Side-chain substitutions in a minibinder against an Ignavibacterium protein

The target is the gliding motility-associated C-terminal domain-containing protein from Ignavibacterium.

Target sequence: MKTIYGSLIITILLAVTVPAQQMYFCEGVTSDGYPLNSSDVFTIPKDGGYLYVLVKLSYSIECNKVTYFIYNVDSYGNKSFDNSFYQDVNRNFNWFWRQVTFYKPGLYEIEVYDCYDYKVASGRLRIQY

Starting binder sequence: MSAYERMVSEFLKMIEKAKKEGKFSEAAETIMNAVELLSEKDDEESKNLVQELMQIYMQVQAQ

Backbone model:
């Protein structure tokens, strides 16, 4: 009789999961919702430049509108408010994007909230001249 | 605090700070951003606030 209890179960390997990136900063977005030339660092002209902020979720947003908060982050990690605005979105979609314009260099944090005031995505980027 | 209430609070603080510091172009721009957001609301409080902010905008632009 071949009873091999100890050898049957050992192969359950941990799936090493990397958390899905929920926010991308990029130079464009494909029709399928993929970022083009994504980066955490962008160079802009001295009179300002824009980039795309892409939000990708593992679930449908289930809201018709989202809210952006933009903060400057100082060298101590303290956030100060920069701007806020709405975006109309399709509630059945699990990704969306918009252009955001920057005029000054610095470290920024962008946060996106759903219509239930839940933060669904955030990210940091550096803007330089 | 709701995201709406937090937005309004942050804009008002930023406007007041800019005015106190004599940064009148910055104050004017911030007022217009706040008005754009508030104009999407139909409640009386938001409408009154837009009206007050537009008066402040005119004063700031005269600087």
């Amino acid at each position: 009789m071949k009873t091999i209890y100890g050898s049957l179960i050992i192969t359950i390997l941990l799936a090493v999961t990397v958390p899905a990136q929920q926010m991308y900063f990029c130079e464009g977005v494909t029709s399928d919702g993929y970022p083009l030339n994504s980066s955490d660092v962008f160079t802009i002209p001295k009179d300002g430049g824009y980039l795309y902020v892409l939000v990708k979720l593992s679930y449908s947003i289930e809201c018709n509108k989202v809210t952006y908060f933009i903060y400057n982050v100082d060298s101590y990690g303290n956030k100060s408010f920069d701007n806020s605005f709405y975006q109309d979105v399709n509630r059945n979609f699990n990704w969306f994007w918009r252009q955001v314009t920057f005029y000054k260099p610095g470290l920024y944090e962008i946060e996106v909230y759903d219509c239930y005031d839940y933060k669904v995505a955030s990210g940091r980027l550096r803007i330089q001249y | 605090m709701s995201a709406y209430e937090r937005m309004v609070s942050e804009f008002l603080k930023m406007i007041e700070k800019a005015k106190k510091e004599g940064k009148f172009s910055e104050a004017a721009e911030t007022i217009m951003n706040a008005v754009e957001l508030l104009s999407e609301k139909d409640d009386e409080e938001s409408k009154n606030l837009v009206q007050e902010l537009m008066q402040i905008y005119m004063q700031v632009q005269a600087q």

Every structure and every effect on binding described here is predicted by computation, not measured.

Problem 1. Binder Lys41, in a loop, has no lasting contact with the target. What does Lys41Arg do?

Solution. Predicted binding is greatly improved, and this variant becomes the working design. Arg41 lies against target Tyr86 and hydrogen-bonds to it, while binder Met7 loses contact with target Ser84. The charge is the same, so the gain probably comes from arginine's broad, flat guanidinium group, which suits an aromatic partner.

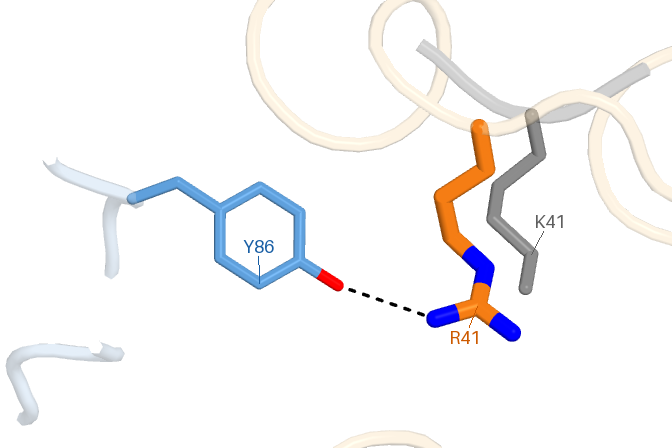
Lys41Arg beside target Tyr86, with the old side chain in gray, the new one in orange and the target in blue. Only one of the repeated predictions is pictured each time, with dashes for its possible hydrogen bonds; the text counts only contacts that most of the models share.

Problem 2. Binder Phe11, in helix 1, rests against target strand residues Phe81 and Ser84. How does Phe11Trp fare?

Solution. Predicted binding is much weaker. Trp11 keeps both partners and adds target Asn83, and binder Met7 gains contacts, but binder Asn33 loses its own with Asn83. The larger ring may crowd its neighbors.

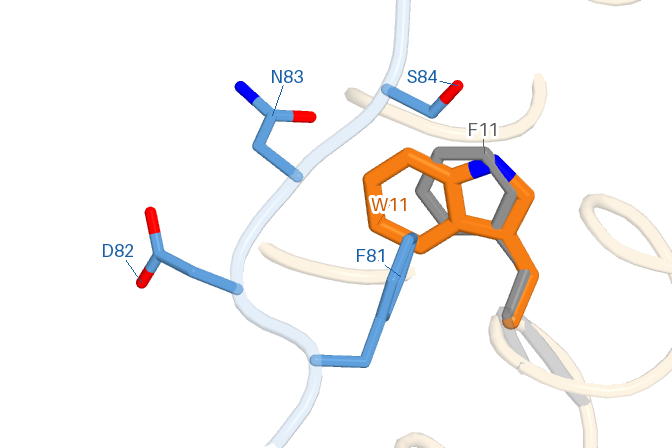
Phe11Trp with target Phe81, Asp82, Asn83 and Ser84.

Problem 3. Binder Met14, in helix 1, touches target Phe81 and Asp82. What follows from Met14Lys?

Solution. The substitution is computed to be favorable and joins the working design. Lys14 still touches Phe81 and forms both a salt bridge with Asp82 and a hydrogen bond to its backbone. Binder Arg6 also gains a salt bridge with target Glu111. Lysine seems to suit this mixed surface, offering a hydrocarbon stem to the ring and a positive tip to the acid.

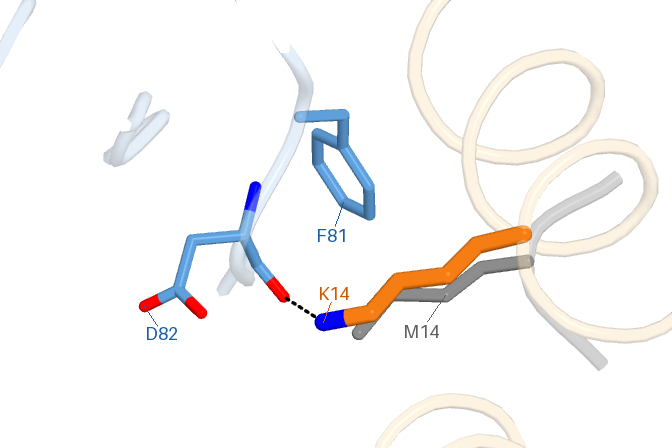
Met14Lys with target Phe81 and Asp82.

Problem 4. Binder Lys14 now engages target Phe81 and Asp82. What is the effect of Lys14His?

Solution. Predicted binding is reduced, so Lys14 stays. His14 touches Phe81 and hydrogen-bonds to its backbone, but the links to Asp82 disappear. A shorter, mostly uncharged side chain apparently cannot replace them.

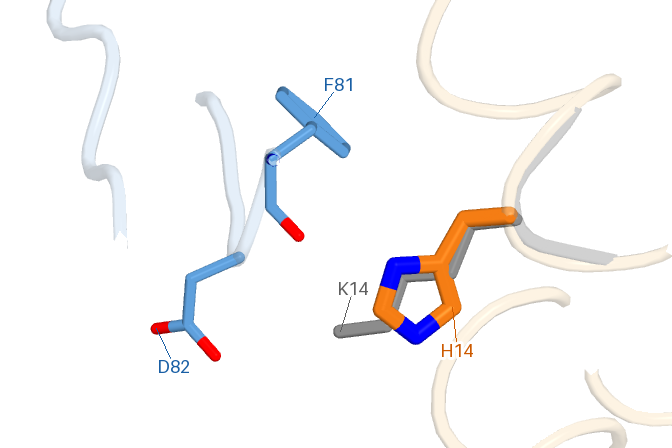
Lys14His with target Phe81 and Asp82.

Problem 5. Binder Glu10, in helix 1, leans on target Phe81. How does Glu10Gly compare?

Solution. It is predicted to be deleterious. Gly10 only grazes Phe81, although binder Met7 and Lys14 gain packing with target Tyr86 and Asp82, respectively. Lost cover over the ring and glycine's tendency to loosen helices are both plausible costs.

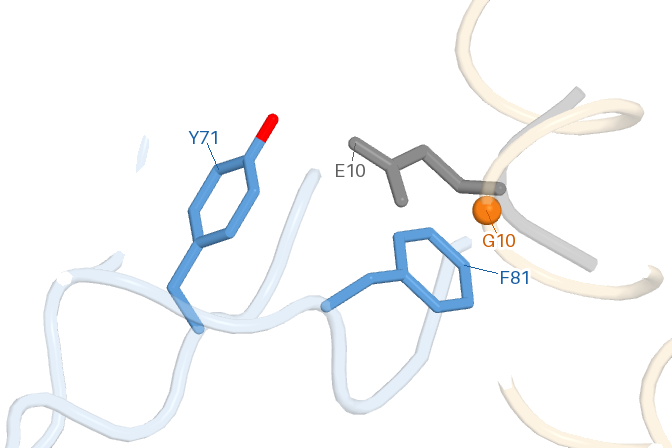
Glu10Gly with target Tyr71 and Phe81.

Problem 6. The working design keeps Glu10 against target Phe81. What happens with the charge reversal Glu10Lys?

Solution. Predicted binding is sharply reduced. Lys10 reaches target Phe69 and Tyr71 as well as Phe81, and binder Met7 gains contacts. However, binder Arg6 loses its hydrogen bond to Tyr71 and its salt bridge with target Glu111, and binder Ala3 leaves Phe69. A positive charge one helical turn from Arg6 may push that arginine out of position.

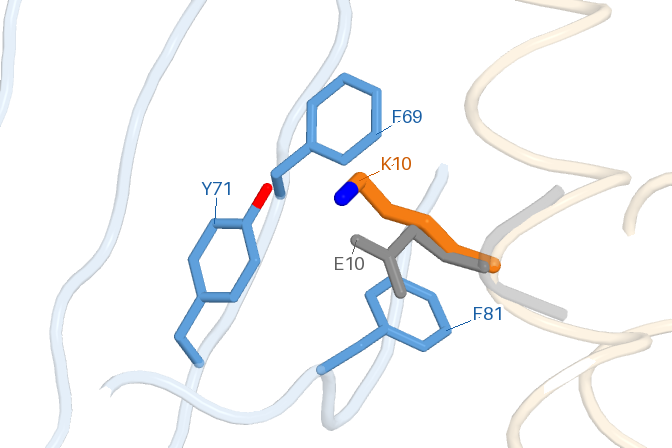
Glu10Lys with target Phe69, Tyr71 and Phe81.

Problem 7. Binder Phe11 still meets target Phe81 and Ser84. What does Phe11Val do?

Solution. The variant is computed to be highly unfavorable. It cannot be placed reliably on the target, so its contacts are unknown. With both smaller valine and larger tryptophan faring badly, this site appears to need phenylalanine's size and shape.

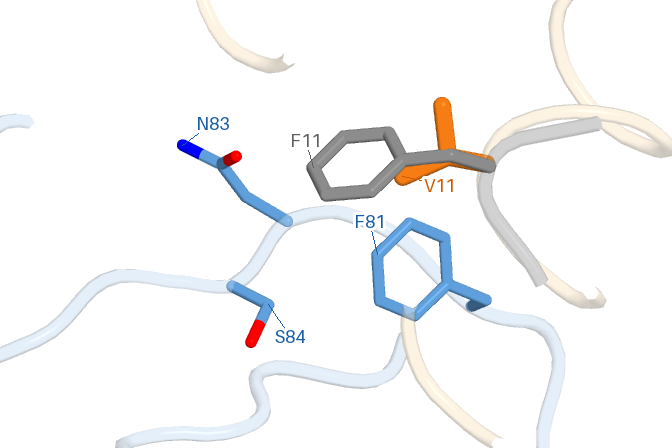
Phe11Val with target Phe81, Asn83 and Ser84.

Problem 8. Binder Arg6, in helix 1, lies against target Phe69 and Tyr113, hydrogen-bonds to Tyr71 and Tyr113, and pairs with Glu111. How does Arg6Phe fare?

Solution. Predicted binding is weaker. Phe6 contacts Phe69 and Tyr71 but makes none of the polar links, and binder Lys14 comes away from target Phe81. Aromatic packing seems to replace only part of what arginine supplies.

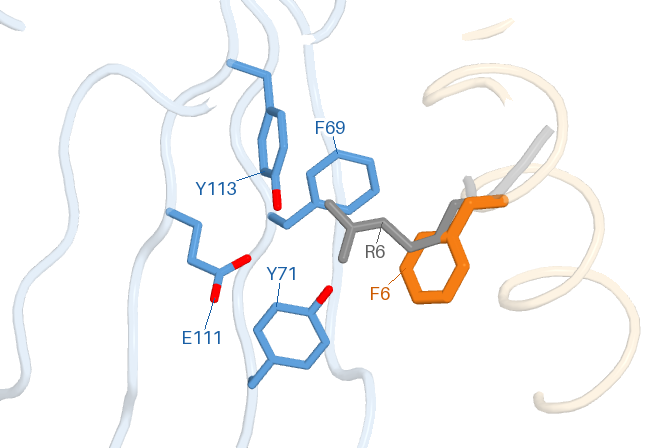
Arg6Phe with target Phe69, Tyr71, Glu111 and Tyr113.

Problem 9. Binder Phe11 touches target Phe81 and Ser84, while binder Glu40, in helix 2, and Arg41 both meet target Tyr86. What results from Phe11Trp + Glu40Tyr + Arg41Leu?

Solution. Together they are predicted to be strongly deleterious. Trp11 touches target Phe81 and Asn83, and binder Asn33 again loses Asn83. Tyr40 contacts target Lys65, Tyr86 and Asp88, hydrogen-bonding to the last. Leu41 meets Tyr86 without a hydrogen bond. Phe11Trp was costly alone and may explain much of this, but the other substitutions cannot be judged separately.

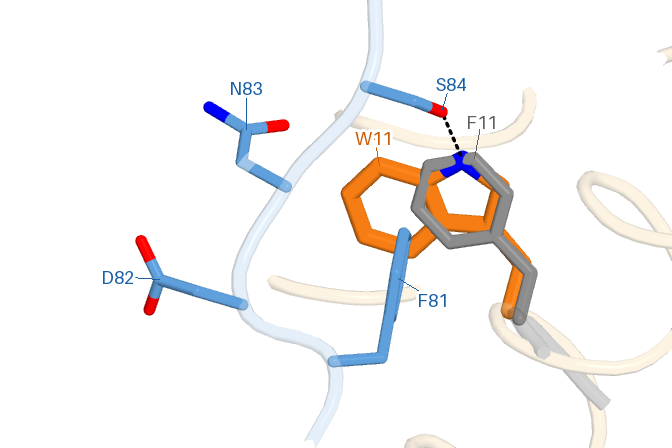
Phe11Trp, one of this variant's substitutions, with target Phe81, Asp82, Asn83 and Ser84.

Problem 10. Binder Arg6 remains among target Phe69, Tyr71, Glu111 and Tyr113. What is the effect of Arg6Ala?

Solution. Predicted binding is greatly reduced. Ala6 retains only Phe69. The loss exceeds that with phenylalanine, plausibly because alanine gives up most of the packing surface along with the polar links.

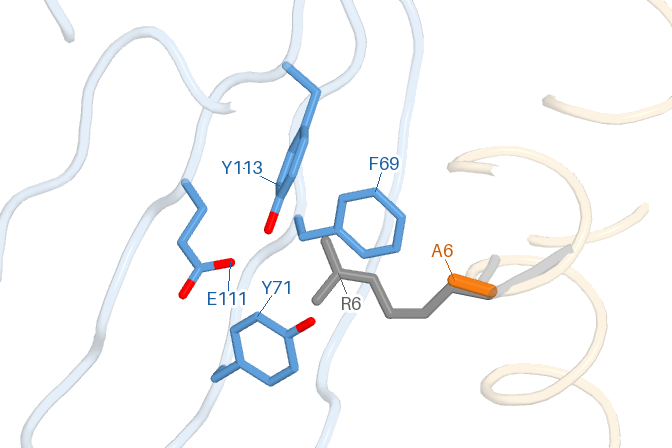
Arg6Ala with target Phe69, Tyr71, Glu111 and Tyr113.

Problem 11. Binder Ser2, in a loop, brushes target Asp117. In binder helix 2, Leu37 lies along target Ser84, Phe85 and Tyr86, and Glu40 touches Tyr86. How does Ser2His + Leu37Tyr + Glu40Tyr compare?

Solution. The combination is computed to be very unfavorable. No dependable bound arrangement emerges, so contacts cannot explain the result. The bulky tyrosines might crowd the target strand, but no substitution is isolated.

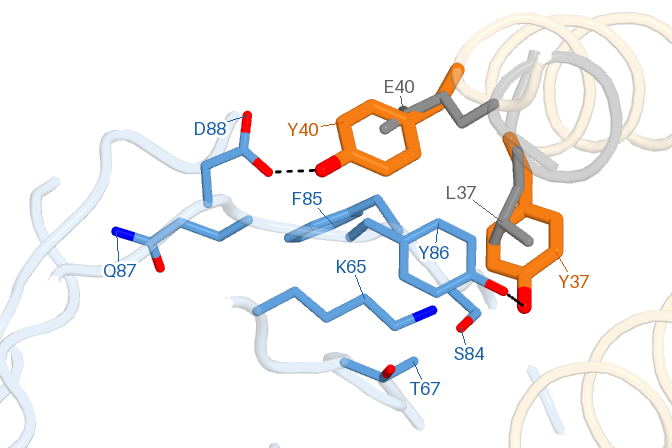
Leu37Tyr and Glu40Tyr with target residues including Lys65, Ser84, Phe85, Tyr86 and Asp88.

Problem 12. Along binder helix 1, Met7 touches target Phe69, Glu10 touches target Phe81, and Lys14 engages target Phe81 and Asp82. What does Met7Tyr + Glu10Trp + Lys14Thr do?

Solution. Predicted binding is far weaker, and the binder's placement becomes uncertain. Threonine cannot form lysine's salt bridge, and the new rings may not fit, though the share of each is unknown.

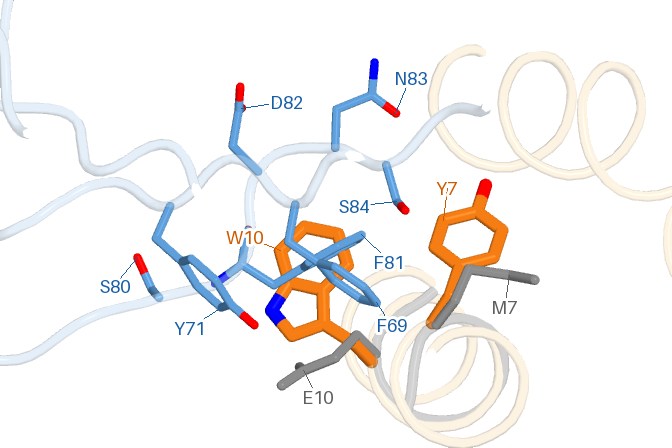
Met7Tyr and Glu10Trp, superimposed on the working design's pose, with target residues including Phe69, Tyr71 and Phe81.

Problem 13. In binder helix 1, Ala3 touches target Phe69 and makes a backbone hydrogen bond to target loop residue Asp117, while Tyr4 skims target Tyr86. Binder Leu37 covers target Ser84, Phe85 and Tyr86. What follows from Ala3Thr + Tyr4Phe + Leu37Met?

Solution. Predicted binding is stronger, and all three substitutions enter the working design. Thr3 fits against target Phe69, Tyr113 and Asp117 and hydrogen-bonds to Asp117. Phe4 and Met37 keep their predecessors' partners, while binder Glu40 comes near the similarly charged target Asp88. The wider contact of the small, polar threonine is a plausible contributor, but the gain can be assigned only to the set.

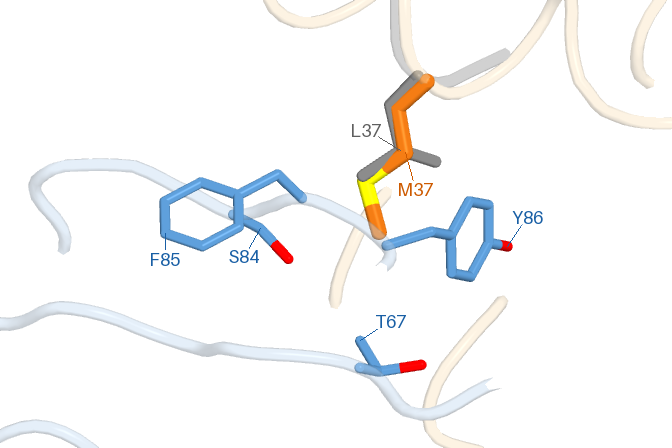
Leu37Met with target Thr67, Ser84, Phe85 and Tyr86.

Problem 14. In binder helix 2, Asn33 touches target Asn83, and Met37 spans target Ser84 to Tyr86. Binder Glu52, in helix 3, has no regular target partner. How does Asn33Gln + Met37Ala + Glu52Leu fare?

Solution. It is predicted to be highly deleterious. The binder sits differently, with Gln33 and Ala37 making no consistent contact and Leu52 meeting target Phe81. A weakened helix 2 face and a new hydrophobic spot on helix 3 may together encourage the shift.

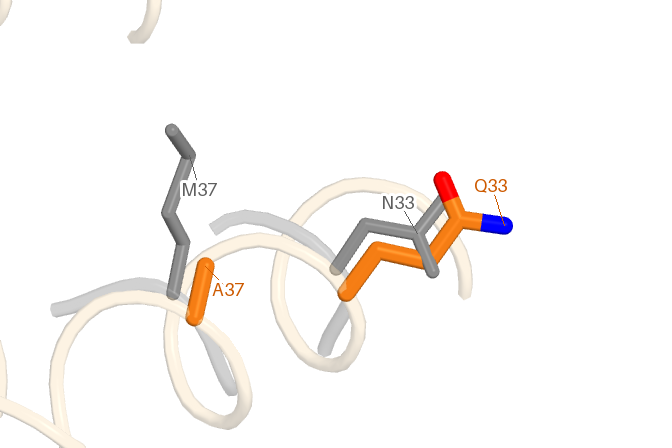
Met37Ala and Asn33Gln, with the working design superimposed on the variant's pose and no target residue near enough to draw.

Problem 15. Binder Arg41 lies against target Tyr86 and hydrogen-bonds to it. What happens with Arg41Phe?

Solution. Predicted binding is reduced. Phe41 keeps the packing but loses the hydrogen bond. Elsewhere, binder Asn33 gains a hydrogen bond to target Asn83, and binder Arg6 approaches the positive target Lys79. Arginine's advantage over both lysine and phenylalanine probably lies in packing and hydrogen-bonding at once.

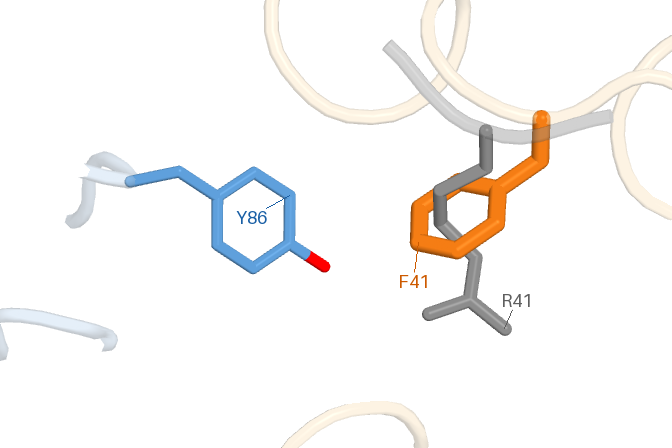
Arg41Phe beside target Tyr86.

Problem 16. Binder Asn33 sits against target Asn83. What does Asn33Glu do?

Solution. It is computed to be strongly unfavorable. The modelled complex is too uncertain to show new contacts. Repulsion from nearby target Asp82 is one possibility, and a poor fit for the longer side chain is another.

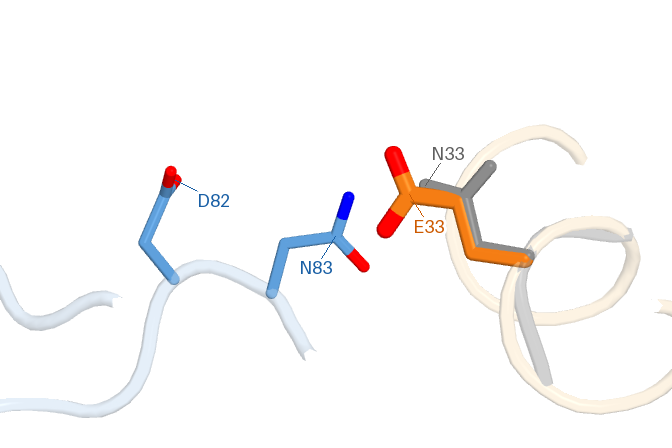
Asn33Glu, superimposed on the working design's pose, with target Asp82 and Asn83.

The best design overall carries Ala3Thr + Tyr4Phe + Met14Lys + Leu37Met + Lys41Arg. Its predicted binding is much stronger than that of the start, and its interface is modelled with confidence.

Final binder sequence: MSTFERMVSEFLKKIEKAKKEGKFSEAAETIMNAVEMLSERDDEESKNLVQELMQIYMQVQAQ

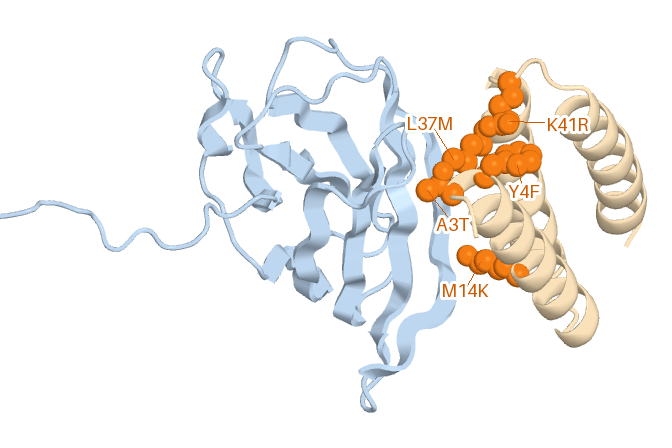
The final complex, with the target in pale blue, the binder in pale orange and side chains that differ from the start as orange spheres.

The predictions favor a binder that covers the aromatic residues on the target's strands while making polar links around them. On binder helix 1, they favor Arg6 for target Phe69, Tyr113 and Glu111, Phe11 for target Phe81 and Ser84, and Lys14 for target Phe81 and Asp82. Binder Glu10 is preferred over glycine or lysine beside Phe81. Further along the binder, they favor neutral Asn33 against target Asn83 and Arg41 against target Tyr86. Binder Thr3 near target Asp117, and flexible, hydrophobic Met7 and Met37 on target Phe69 and Ser84 to Tyr86, respectively, complete the interface, although these positions are varied only in combinations.

The predictions disfavor resizing binder Phe11, removing the polar tips of Arg6, Lys14 or Arg41, and placing a positive charge at binder position 10 or a negative one at 33. Variants that bring several bulky rings into the interface at once also fare poorly, and added contacts often fail to improve predicted binding when existing ones are lost.